An antibody Fv against Protein yippee-like

Our starting design is an antibody Fv, a heavy and a light variable domain, and it has no confidently predicted way of sitting on its target, Protein yippee-like from Malassezia. Every binding outcome here, like every structure, is a computed estimate and has not been measured.

The target sequence is: MGWNQRVYLNSAQIYVCKNCKTHLATEANVISKDFSGKLGEAYLMWQVVNSEEDEFEEREMRTGKHVVCDIYCSRCRNYVGWKYCYAFLSSERYKEGKYLLEAARLTRSGYDRDDD

The starting design is: VH: QVQLQQSDAELVKPGASVKISCKASGYGFTFPGMHWVKQKPEQGLEWIGYIDLDDGETKYNEKFKGKATLTADKSSSTAYMQLNSLTSEDSAVYFCKMTGRRYWGQGTTLTVSS VL: DIVMTQSQKFMSTSLGNRVSVTCKASQNIHNFLAWFQQKPGQSPKTLIYSATSLLSGVPDRFTGSGSGTDFTLTINNVQSEDLAEYFCQQLFYSTRTFGGGTKLEIK

In silico complex, binder last:
């Protein structure tokens, strides 16, 4: 077994950048998979690593106005989601400081299928 | 490393139009977007607007609607700003700034002179 | 539009001193403020984001503080290369606005 494998949690599941395989988050970081991003299905996360944050942007969402910053893979600079920086509606403030990752920009480490 | 290269200084007559370019290089494939900023001596900095290089979505400072038009060419990683109906008030240095926290172009000086 | 006010347009100091550049927002912008440095003849350079977060490669003698409406950029142990103009920018509201700038001179 090589040390080049990455183990984050007891579940042994990690999400990596689909383009360059840089590690982004673990399964334990997932708060909810019932979110939508720009590219479809998205996951709300406690924490994301190896990302760079873009400038703040005011964005109107169906749950009200938010300030977000898009996040990019720090290695390849592909868009991977956004960070919720501020929620104008108090009912939405639970999102502040949390990340949204685009499922279309992720793949799971150690479960690489090439059969399509 | 990321570099933003803007087009050369322009000397133009009132009433003309000019198109300033900003080419990004040294980054990975995805280029998230470009902001444009105007700087006049004594007036400081003004944000003009933003364009997303991926889908072409734009946002403008209301003050510059009708004056500035932002476009982009994704295949060349180049953003453009066209300024119309130029007057002496448009004489300034114009900067592009890639979205993100650190990358600025070198500036393009526009002089509108009759 | 949110007005960003830098009340001092000019400041003079000596090498090794501490200086503070202030910036006031007309409305609460929480911590959504950036600081930029512009040396003569150059493009702006981002120093601080989110009011207090120093960008990598920026000397740690630069610090940012404040939240809400009142913000400060502090330069400790001023060096000759700090001769520049300093701007704040609010990043909370969609239409970005900058402070008027503070020119730092070194005697």

H: and L: mark the binder's heavy and light chains, each numbered sequentially, and residues without a prefix belong to the target. Each design is made from the best so far, the working design, and compared with it.

We begin in CDR-H1 with H:T30->D, which is predicted to be beneficial. Where the threonine had no reliable placement, the aspartate lies against N78 and Y79 and forms a salt bridge with R105. Pairing with that positive charge plausibly helps locate the antibody. This becomes the working design.

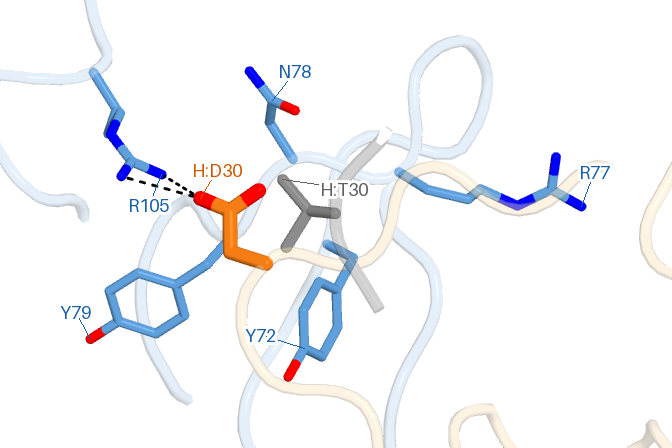
H:T30->D near Y72, R77, N78, Y79 and R105, with the old side chain gray, the new one orange and target residues blue. Each close-up shows one of several predicted models, with close polar atoms joined by dashes; the description keeps to bonds found in a majority of the models.

H:F31->Y/H:G100->K/L:Y93->S gives a better predicted binder. In CDR-H3, the lysine keeps the glycine's backbone hydrogen bond to D54 and adds packing against Y72. In CDR-H1, position 31 loses its hold on Y79, while L:S93 in CDR-L3 grazes E58, where the tyrosine had no stable contact. Nearby, H:T99 trades packing on D54 for a hydrogen bond, and H:R101 lets go of E53. A long, positive side chain seems suited to this acidic stretch, but we cannot separate the substitutions. All three carry forward.

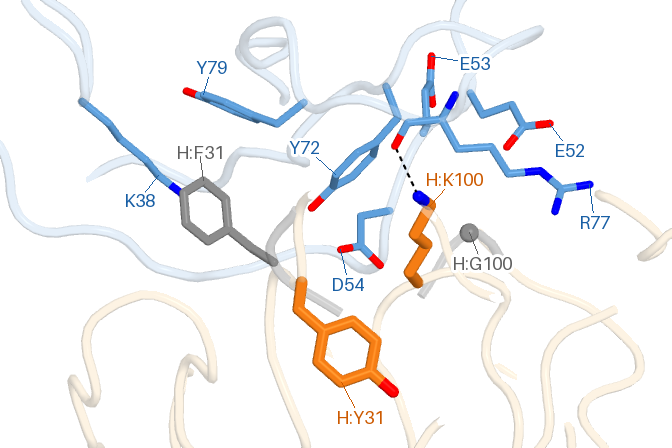
H:G100->K and H:F31->Y with K38, E52, E53, D54, Y72, R77 and Y79.

L:L91->S is predicted to be strongly deleterious. This CDR-L3 leucine rests on E55 and F56, and with serine the antibody no longer docks convincingly. A small polar group offers F56 less nonpolar surface, which may matter in this particular background. We keep the leucine.

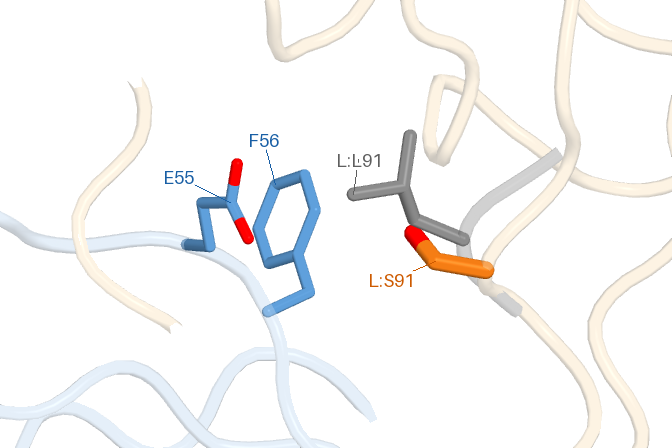
L:L91->S beside E55 and F56.

With H:K100->R/L:L91->Y/L:F92->L we get a much poorer predicted binder, with no dependable placement. The original residues all touch the target: H:K100 at D54 and Y72, L:L91 at E55 and F56, and L:F92 at V67, Y86 and F88. Charge and nonpolar character are broadly preserved, so shape may be the problem, though we cannot say where. The working design stands.

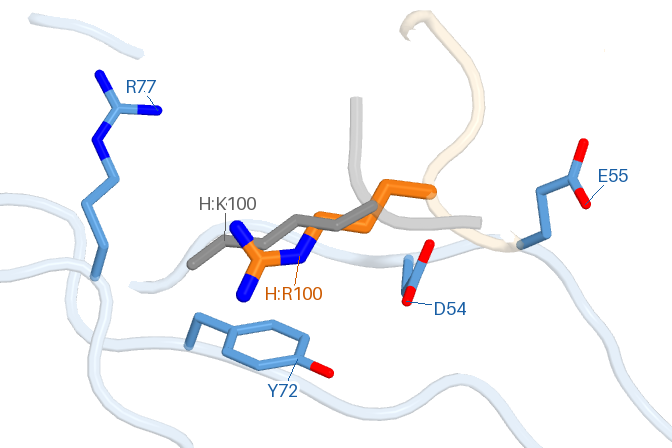
H:K100->R with D54, E55, Y72 and R77.

Back in CDR-H3, H:R101->P is predicted to be strongly beneficial. The arginine forms a salt bridge with E52 but also sits close to the positive R77. Proline makes no lasting target contact, and neighboring H:K100 exchanges its backbone hydrogen bond to D54 for packing. Relief of repulsion, a stiffer loop, or both may outweigh the lost salt bridge. We adopt the proline.

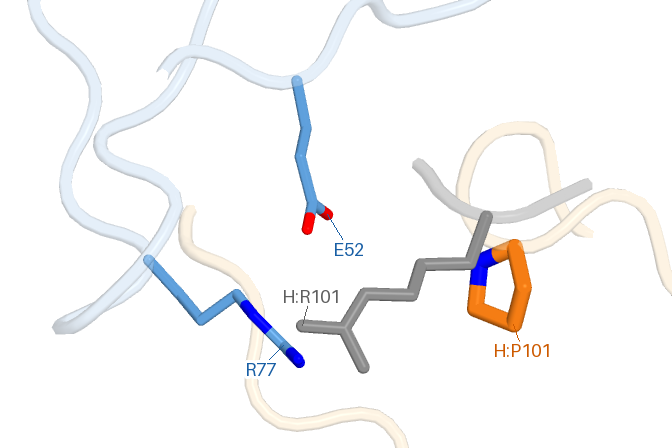
H:R101->P near E52 and R77.

In CDR-L2, L:S50->L makes a far poorer predicted binder. The serine lies against F56, and with leucine the arrangement becomes uncertain. Leucine might seem a natural partner for an aromatic ring, but there may be no room for it. Serine stays.

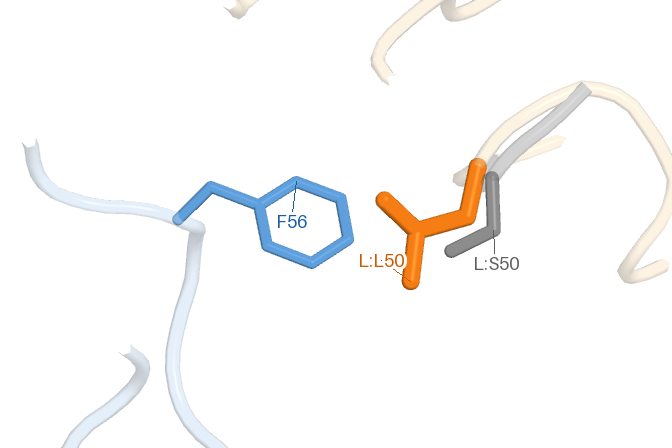
L:S50->L beside F56, with the variant laid onto the earlier design's pose.

The combination H:F29->D/L:H30->W/L:S56->L/L:L91->R is predicted to be highly deleterious and leaves no trustworthy pose. It removes the H:F29 ring from E52, Y72 and R77, enlarges the CDR-L1 residue resting on Y86, and replaces the leucine beside F56 with a long, charged side chain. Only L:S56 had no regular contact. Several explanations compete, and we take none of these substitutions.

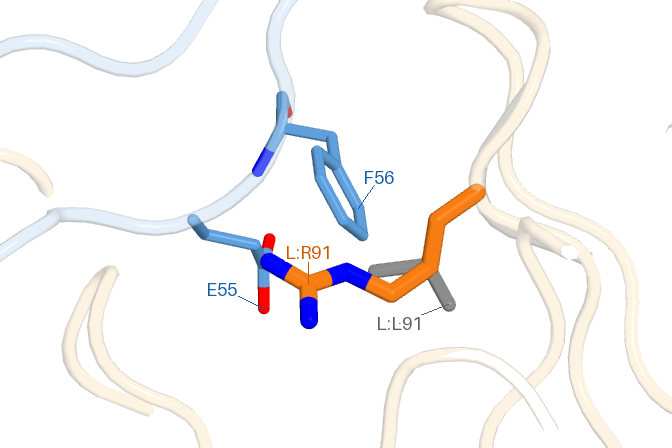
L:L91->R beside E55 and F56, with the variant laid onto the earlier design's pose.

L:F32->L, in CDR-L1, is also a much poorer predicted binder. Phenylalanine spans F56, V67, C85 and Y86, whereas leucine reaches only F56 and V67. The antibody shifts: H:F29 leaves Y72 and R77 for N19 and N78, and H:Y31 loses a contact it had acquired with Y79. H:K100 recovers its backbone bond to D54, evidently without making up the difference. The broad ring appears to steady the whole interface, so we retain it.

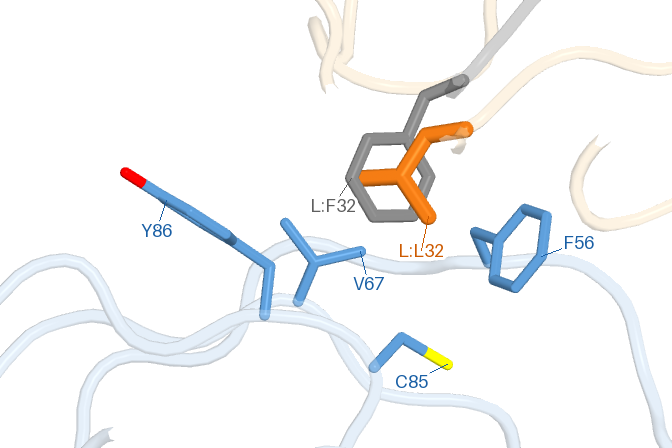
L:F32->L with F56, V67, C85 and Y86.

At the base of CDR-H3, H:K97->N is predicted to be severely deleterious. Lysine forms a salt bridge with E55, and the shorter, uncharged asparagine leaves the complex poorly defined. That charge pair is probably an anchor, and the lysine remains.

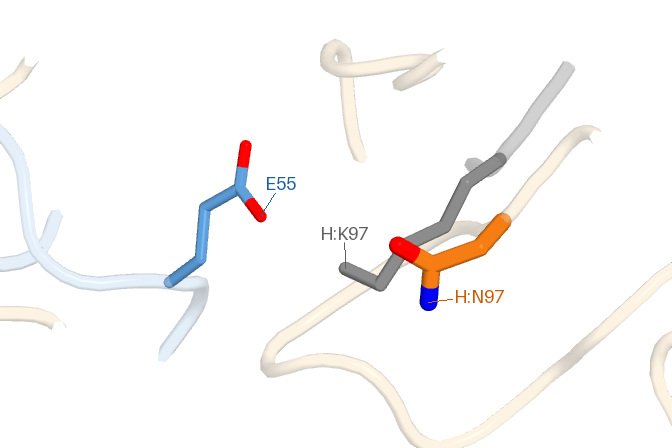
H:K97->N beside E55.

H:G28->I/H:P32->V/H:D52->N/H:E57->D yields a better predicted binder. In CDR-H1, position 28 gives up a glancing contact with R77, and H:V32 newly brushes D54 and Y72. In CDR-H2, H:N52 just reaches K38, while H:D57 comes close to the like charge of the target's E57. These marginal contacts do not explain the gain. The whole set enters the working design.

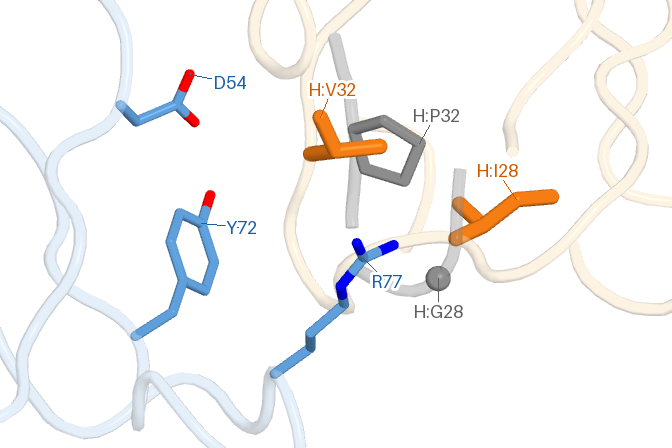
H:P32->V and H:G28->I with D54, Y72 and R77.

For H:T99->R/L:F32->Y/L:S50->N/L:S93->G, the prediction is strongly deleterious, with no settled pose. H:T99 had hydrogen-bonded to D54 and rested on E55, L:F32 and L:S50 had both met F56, and L:S93 had only skimmed E58. The first three all grow, so crowding is plausible, although no single substitution can be blamed. We set this design aside.

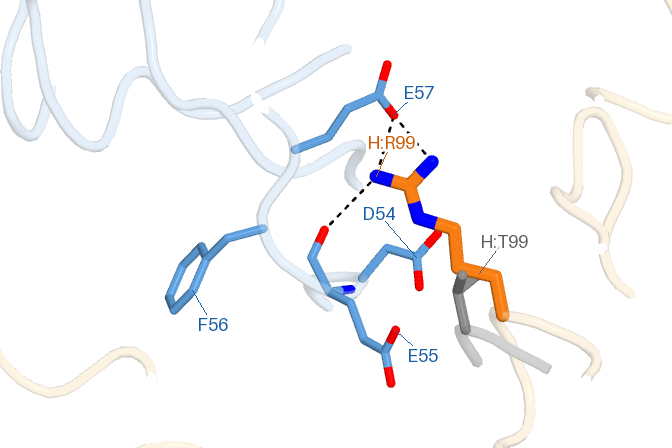
H:T99->R with D54, E55, F56 and E57.

H:G33->N, in CDR-H1, is predicted to be neutral. The glycine had no consistent contact. Asparagine hydrogen-bonds to E57, as H:Y50 now does, and H:V32 settles against Y72. Meanwhile, H:H35 loses its hydrogen bond to E55, H:Y27 loses its backbone bond to R77, and H:D30 stops packing on Y79. Gains and losses seem to cancel, and we stay with glycine.

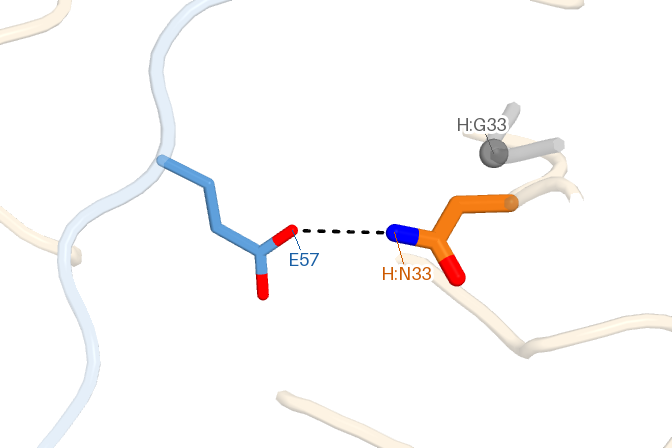
H:G33->N beside E57.

H:D30->Y produces a far poorer predicted binder. Aspartate packs against N78 and Y79, accepts a hydrogen bond from the Y79 backbone and pairs with R105. Tyrosine gives all this up to lie on Y72. The H:Y27 bond to R77 also goes, as does a salt bridge that H:K100 had formed with E52. Together with the earlier threonine, this suggests that the site prefers a compact, negative side chain. We keep aspartate.

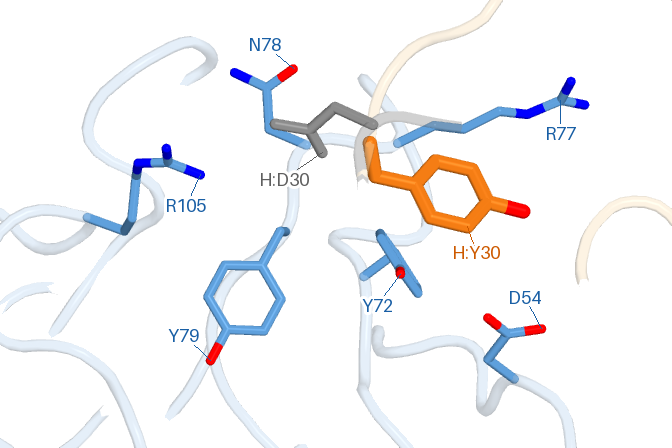
H:D30->Y with D54, Y72, R77, N78, Y79 and R105.

L:S53->T/L:L55->N/L:L91->S is predicted to be neutral. The CDR-L2 positions 53 and 55 stay clear of the target before and after. L:S91 only grazes F56, where leucine packed on both E55 and F56, and L:S94 loses a backbone hydrogen bond to E58. However, H:Y27 gains C76, H:R102 meets E55, and H:D30 bonds to R77 backbone to backbone. So the serine that was so costly earlier is tolerated here, perhaps through the intervening changes or its companion substitutions. The working design is unchanged.

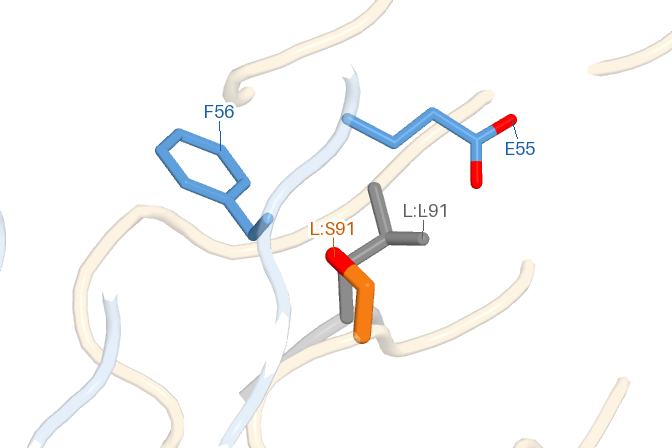
L:L91->S beside E55 and F56.

On its own, L:S53->T is predicted to be neutral as well. Neither residue engages the target, so the extra methyl group presumably has little to affect. We leave the serine in place.

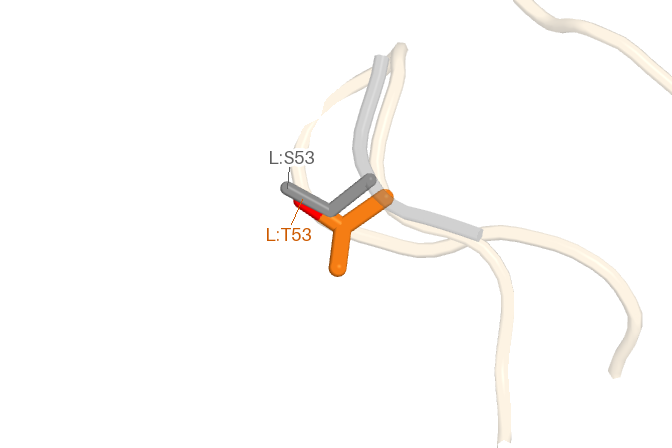
L:S53->T, with no target residue close enough to be drawn.

The best design overall carries H:G28->I/H:T30->D/H:F31->Y/H:P32->V/H:D52->N/H:E57->D/H:G100->K/H:R101->P/L:Y93->S. It is a far better predicted binder than the start, with a confidently modelled interface.

Its sequence is: VH: QVQLQQSDAELVKPGASVKISCKASGYIFDYVGMHWVKQKPEQGLEWIGYINLDDGDTKYNEKFKGKATLTADKSSSTAYMQLNSLTSEDSAVYFCKMTKPRYWGQGTTLTVSS VL: DIVMTQSQKFMSTSLGNRVSVTCKASQNIHNFLAWFQQKPGQSPKTLIYSATSLLSGVPDRFTGSGSGTDFTLTINNVQSEDLAEYFCQQLFSSTRTFGGGTKLEIK

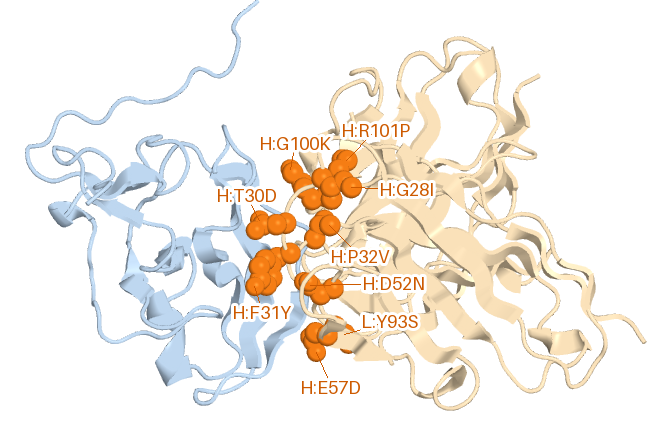
The whole final complex, with the target pale blue, the binder pale orange and side chains that differ from the start as orange spheres.

So what does this target want? Along its acidic stretch, the predictions favor well-placed positive charges and hydrogen-bonding groups. H:K97 and L:R96 pair with E55, H:K100 with E52, and H:K59 with E57, while H:H35 bonds to E55, H:T99 to D54 and L:S94 to E58. Around R77, Y79 and R105, they favor aspartate at H:30, set among the rings of H:Y27, H:F29 and H:Y31, and proline over arginine at H:101.

On the nonpolar patch of F56, V67, C85, Y86 and F88, the predictions favor phenylalanine at L:32 and a small serine at L:50, with L:H30 and L:F92 completing the packing. Leucine is the safer choice at L:91, although serine can be tolerated depending on context. They argue against replacing H:K97 with a short neutral residue, shrinking L:F32, adding bulk at L:50 or H:30, and bringing a positive charge close to R77.